User: The target is a TIGR03067 domain-containing protein from Bacteria candidate phyla.

Target sequence: MLLMLLSLGGGKAPSPAAAVPAATTADTVVGVWRGTWAAQDAEDRVPVEAILTAPSKEGQMLALLATGAGRARRTTRITGRLELDGVRFALPGGGSLRLAAASASRLIGVVKGVSKPASVPGDGTLELTRVRR

Starting minibinder: DVIDRFLADPENRRAVEELVREARRSGAFDDDDEAPEELKERIREAIDRIAAEVPELFEPEYRALRDNPEFALSFLADALEQ

The two are predicted to dock like this:
Amino acid sequence: MLLMLLSLGGGKAPSPAAAVPAATTADTVVGVWRGTWAAQDAEDRVPVEAILTAPSKEGQMLALLATGAGRARRTTRITGRLELDGVRFALPGGGSLRLAAASASRLIGVVKGVSKPASVPGDGTLELTRVRR
Amino acid sequence: DVIDRFLADPENRRAVEELVREARRSGAFDDDDEAPEELKERIREAIDRIAAEVPELFEPEYRALRDNPEFALSFLADALEQ
Repeated sequence: MLLMLLSLGGGKAPSPAAAVPAATTADTVVGVWRGTWAAQDAEDRVPVEAILTAPSKEGQMLALLATGAGRARRTTRITGRLELDGVRFALPGGGSLRLAAASASRLIGVVKGVSKPASVPGDGTLELTRVRR
Repeated sequence: DVIDRFLADPENRRAVEELVREARRSGAFDDDDEAPEELKERIREAIDRIAAEVPELFEPEYRALRDNPEFALSFLADALEQ
């Protein structure tokens, strides 16, 4: 009978943290992320690490981006804006990267508009997993 | 760029070149190995000097680099090759 009180509450427990969807806030995107950049005209995925920093009051964000591994590793600083449903960054040499939270620990990215020759892997998708806040 | 302005001073550039050279000898650029703690501290000291000498370094960027010394090392190495 004592456990019936918890079951019979009729209401759900507060939403678990794992069910928090991709609400676009600083807390869902800020942190250290690792994953891959799958350019649409390349067969190999490129390793990626990104550090997304806290946005300004106006929603402007800075990110530090590393692509590739070993001697092919290249770094860049990108700037962008926090939007309602993601963060959009301008890429060096043209193009944009839009990142959206798929969960508290996953970002999905779309890259469009990269002109060749490029210092980044090019148009395609990113899948990133949180390393830490 | 903030790091480029720091490196415009020849003594600063030489210090970063030595740091990167030592890091390459120690294997700090390999994903499998974590950098030695002594090397991490030297990288943090370099970031602190950049923040002190180039006031345009954005505070969250400083913290991001300071808290991630192996990532910061990649930025320093890249800047030397520019």

Expert: All structures and binding outcomes here are computed predictions, and none is measured.

User: What does F to H at binder position 58 do?

Expert: It is predicted to impair binding. The binder's loop residue F58 rests against the target's L62, while the histidine mutant has no reliable pose. A smaller, more polar ring probably suits that leucine less well.

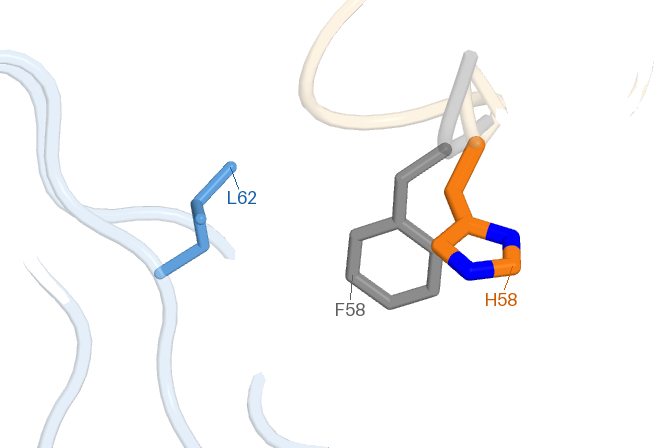
F to H at position 58 near the target's L62, with the old side chain gray, the new one orange and target residues blue. Throughout, dashed lines are the polar contacts of just the one model drawn; the text follows the consensus of the predictions, so the two can differ.

User: And E to Q at position 61?

Expert: This mutant underperforms badly in silico. E61, in the binder's helix 4, touches the target's L62 and L64 and forms a salt bridge with its R77. Glutamine keeps the length without the charge and yields no dependable complex, suggesting that the charge matters.

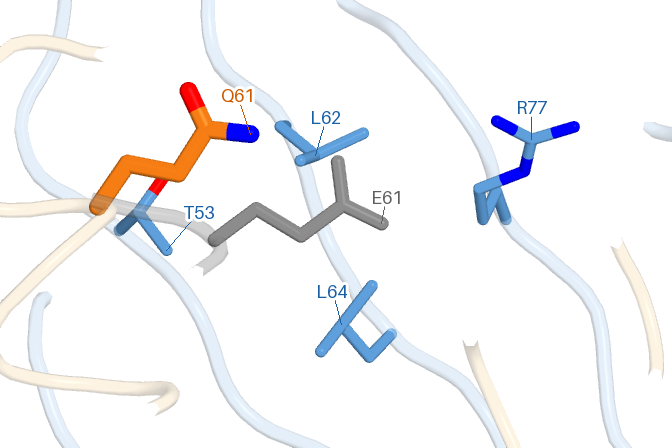
E to Q at position 61, with the target's L62, L64 and R77.

User: What about A to L at position 64?

Expert: The calculation strongly disfavors it. The binder's A64, in helix 4, only grazes the target's I51, T53 and L64. The mutant's placement is uncertain, but leucine may be too bulky for that gap.

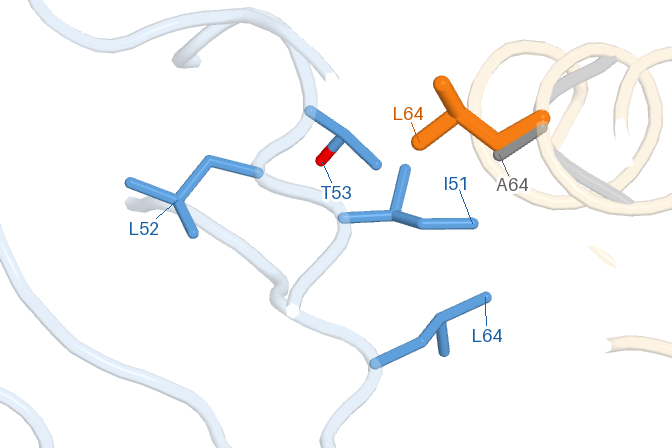
A to L at position 64, overlaid on the earlier pose, with the target's I51, T53 and L64.

User: How does N to A at position 68 fare?

Expert: It is expected to reduce affinity sharply. The binder's loop residue N68 lies against the target's I51 and hydrogen-bonds to its R132. Alanine's side chain cannot make that bond, which may be why no clear binding mode emerges.

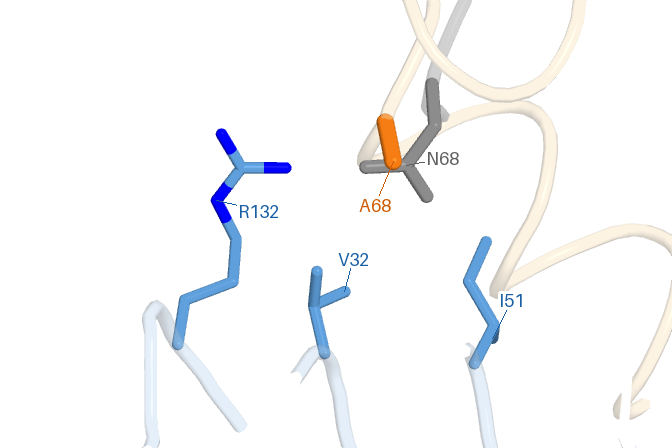
N to A at position 68, with the target's I51 and R132.

User: And F to L at position 71?

Expert: This mutant is predicted to bind far more weakly. F71, in the binder's helix 5, covers the target's strand residues E49, I51, L64, L65 and A66. Leucine gives no trustworthy pose and is probably too short to span this patch.

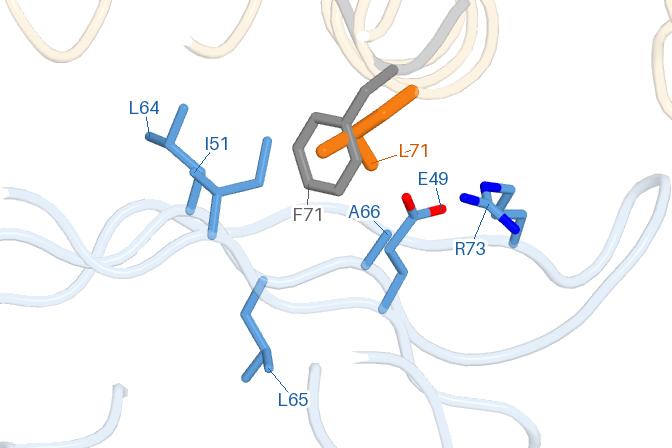
F to L at position 71, with the target's E49, I51, L64, L65 and A66.

User: What about A to G at position 8 with F to H at position 58?

Expert: The pair is heavily disfavored by the calculation. The binder's A8 has no steady target contact, and the mutant's pose is unresolved. The drop exceeds that of H58 alone, perhaps because glycine loosens helix 1.

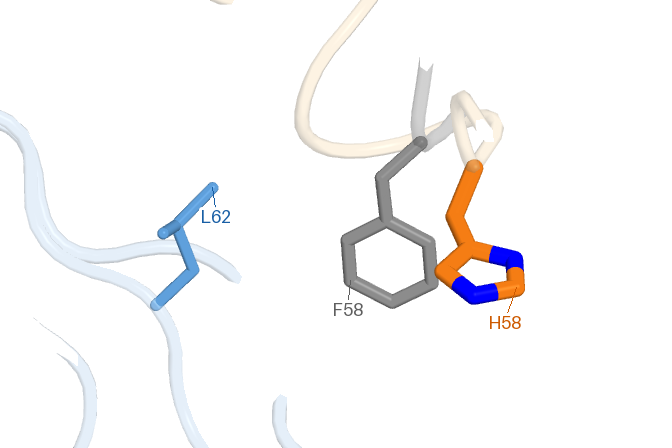
F to H at position 58 in the double mutant, with the target's L62.

User: How about E to D at position 61?

Expert: It is predicted to impair binding severely. Aspartate keeps the charge, yet no reliable complex forms in the model. The shorter side chain may struggle to reach the target's R77.

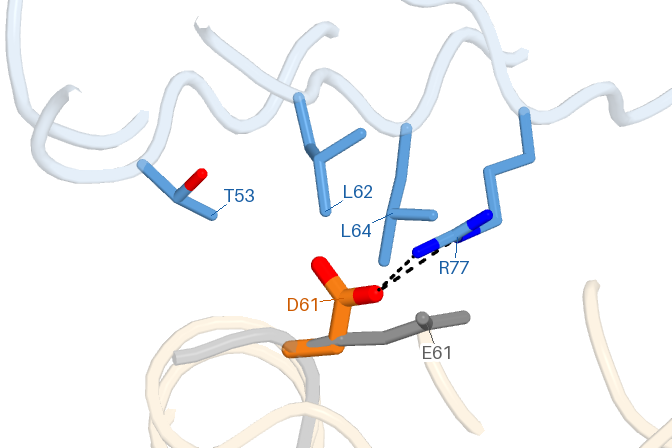
E to D at position 61, with the target's L62, L64 and R77.

User: And A to G at position 64?

Expert: A large loss of affinity is expected. Glycine removes the methyl group that brushes the target and may destabilize helix 4, leaving the pose uncertain. Together with the leucine result, this suggests a spot sized for alanine.

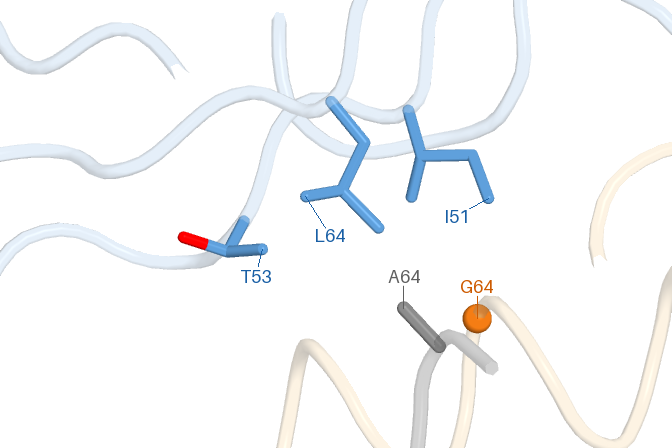
A to G at position 64, with the target's I51, T53 and L64.

User: What about E to D at position 61 with A to K at position 77?

Expert: This pair greatly underperforms in silico. The binder's A77, in helix 5, makes no lasting target contact, and the mutant cannot be placed reliably. D61 alone already fares very poorly, so lysine's own effect is unclear.

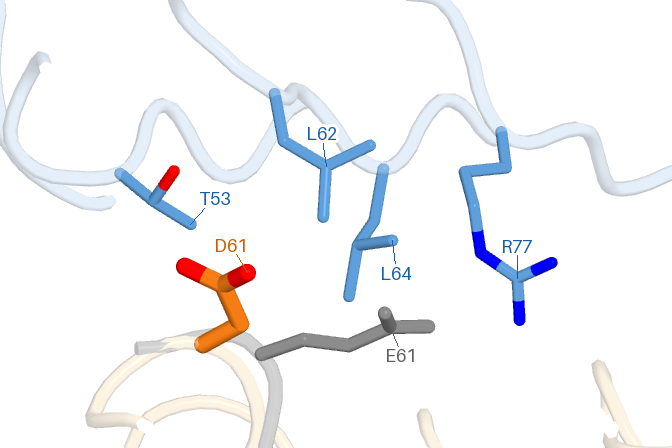
E to D at position 61, overlaid on the earlier pose, with the target's L62 and R77.

User: And F to H at position 58 with F to Y at position 75?

Expert: This mutant is predicted to bind much more tightly and becomes the working design, with both mutations kept. In the binder's helix 5, F75 meets the target's L64, T75 and T76, whereas Y75 lies against its L64 and R77. The binder's F71 gains contact with the target's T75, while H58 has no steady partner.

Since H58 alone is disfavored, tyrosine likely supplies the gain, although it is not tested separately. Its ring keeps the leucine contact, and its hydroxyl may suit the polar surroundings of the arginine.

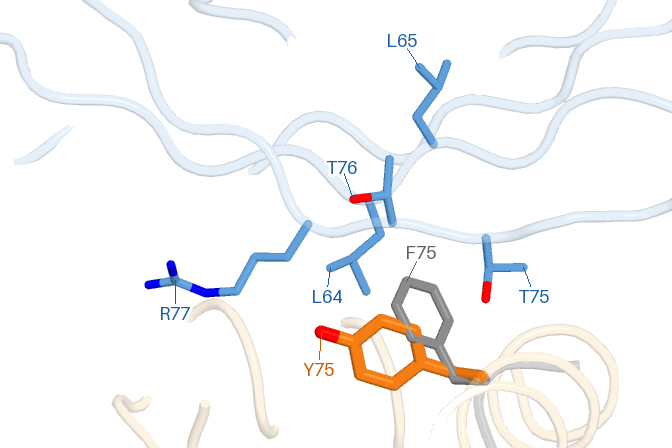
F to Y at position 75, with the target's L64, T75, T76 and R77.

User: What does E to D at position 61 do in this working design?

Expert: Again, the calculation strongly disfavors it. Here the binder's E61 touches the target's L62 and still pairs with its R77. Aspartate leaves no convincing pose, consistent with a need for glutamate's reach.

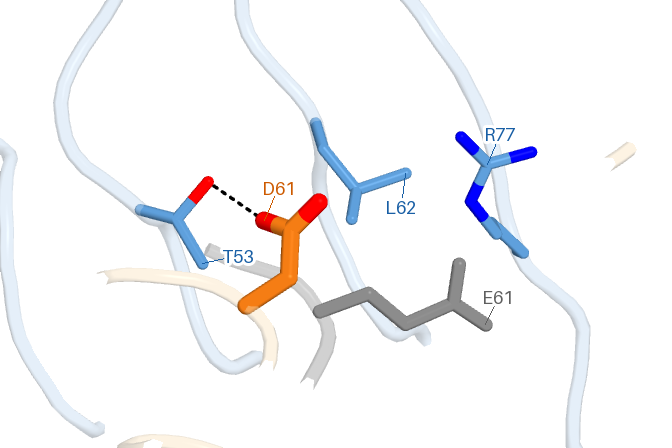
E to D at position 61, with the target's T53, L62 and R77.

User: And N to I at position 68?

Expert: Binding is predicted to be much weaker. Isoleucine could in principle suit the target's I51, but its side chain cannot hydrogen-bond to the target's R132, and the complex is poorly defined.

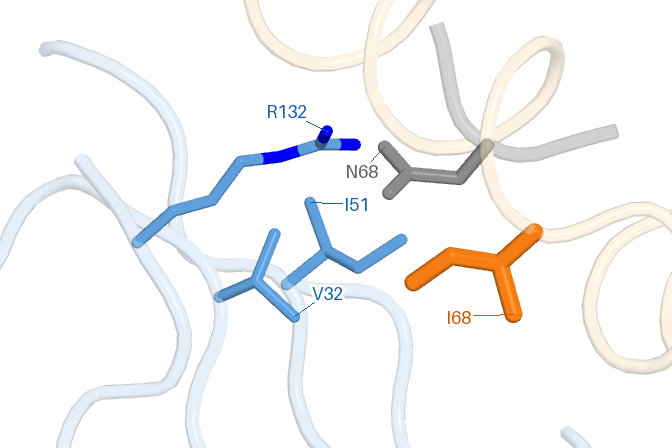
N to I at position 68, with the target's V32, I51 and R132.

User: How does F to M at position 71 fare?

Expert: It underperforms in silico. Methionine keeps most of the ring's contacts but loses the target's L65. The binder's D78 also loses a hydrogen bond to the target's T75, a residue that the binder's S74 now bonds to and its Y75 touches. The binder's E61 leans closer against the target's R77. Despite these gains, a flexible chain seems to fill the patch less well than a flat ring.

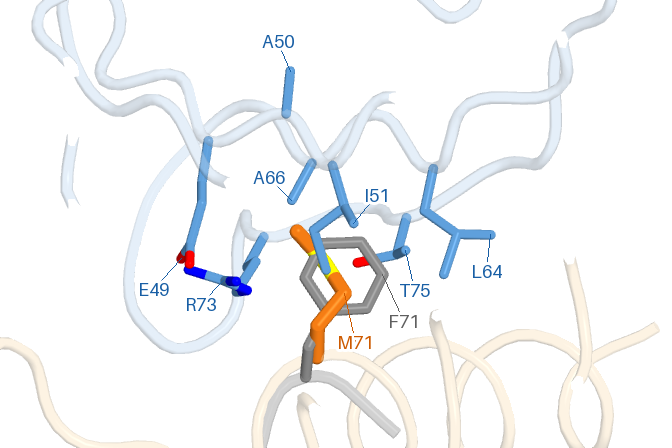
F to M at position 71, with the target's E49, I51, L64, A66 and T75.

User: What about N to W at position 68?

Expert: It is expected to reduce affinity greatly. Tryptophan gives no credible pose. Like alanine and isoleucine, it lacks the amide oxygen that can accept a hydrogen bond from the target's R132, and it may also crowd the site.

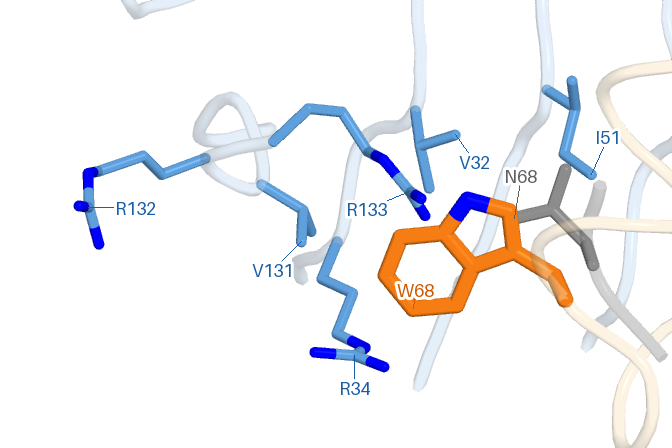
N to W at position 68, with the target's V32, I51 and R132.

User: And S to D at position 74?

Expert: The calculation favors it, and it joins the working design. S74, in the binder's helix 5, hydrogen-bonds to the target's loop residue R73. Aspartate turns this into a salt bridge, and the charge pairing plausibly explains the gain. The binder's Y75 also picks up contact with the target's T76.

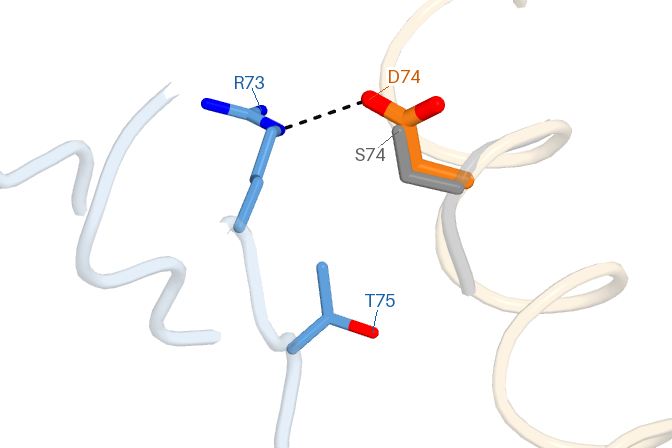
S to D at position 74, with the target's R73 and T75.

User: What about P to N at position 60?

Expert: It is predicted to improve binding and is carried forward. P60, in the binder's helix 4, rests on the target's T53. Asparagine keeps that contact and adds a hydrogen bond to the backbone of the target's A54, probably helping because proline has no donor to offer. The binder's H58 now also touches the target's L62.

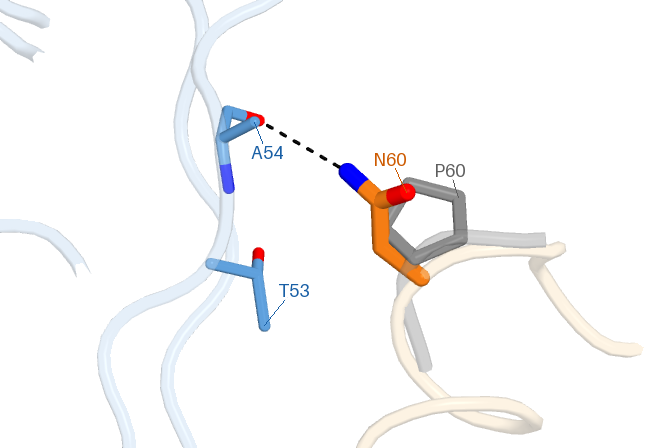
P to N at position 60, with the target's T53 and A54.

User: Which design is best overall, and what does this target want?

Expert: The best carries H58, N60, D74 and Y75. It far outperforms the starting design in silico, with a confidently modelled interface.

Final sequence: DVIDRFLADPENRRAVEELVREARRSGAFDDDDEAPEELKERIREAIDRIAAEVPELHENEYRALRDNPEFALDYLADALEQ

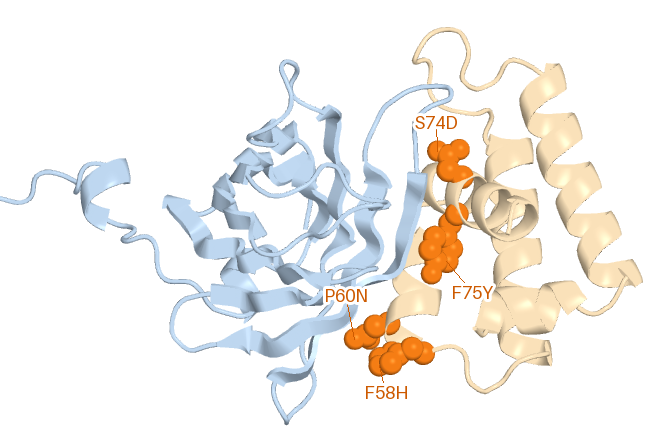
The final complex, with the target pale blue, the binder pale orange and side chains that differ from the start as orange spheres.

The predictions favor aromatic cover for the target's strands: phenylalanine at binder position 71 over I51, L64 and A66, and probably tyrosine at 75 beside L64. The binder's small A64 and its untested L65 also meet the target's L64.

Around this core, they favor partners for the target's arginines: glutamate at 61 for R77, aspartate at 74 for R73 and asparagine at 68 for R132. Asparagine at 60 bonds to the target's A54 backbone, and the binder's untested D78 to its T75. Histidine at 58 is carried along without evidence that it helps.

The calculations argue against shortening or neutralizing the binder's E61, resizing its A64, giving up the amide at 68 or replacing the ring at 71 with leucine or methionine.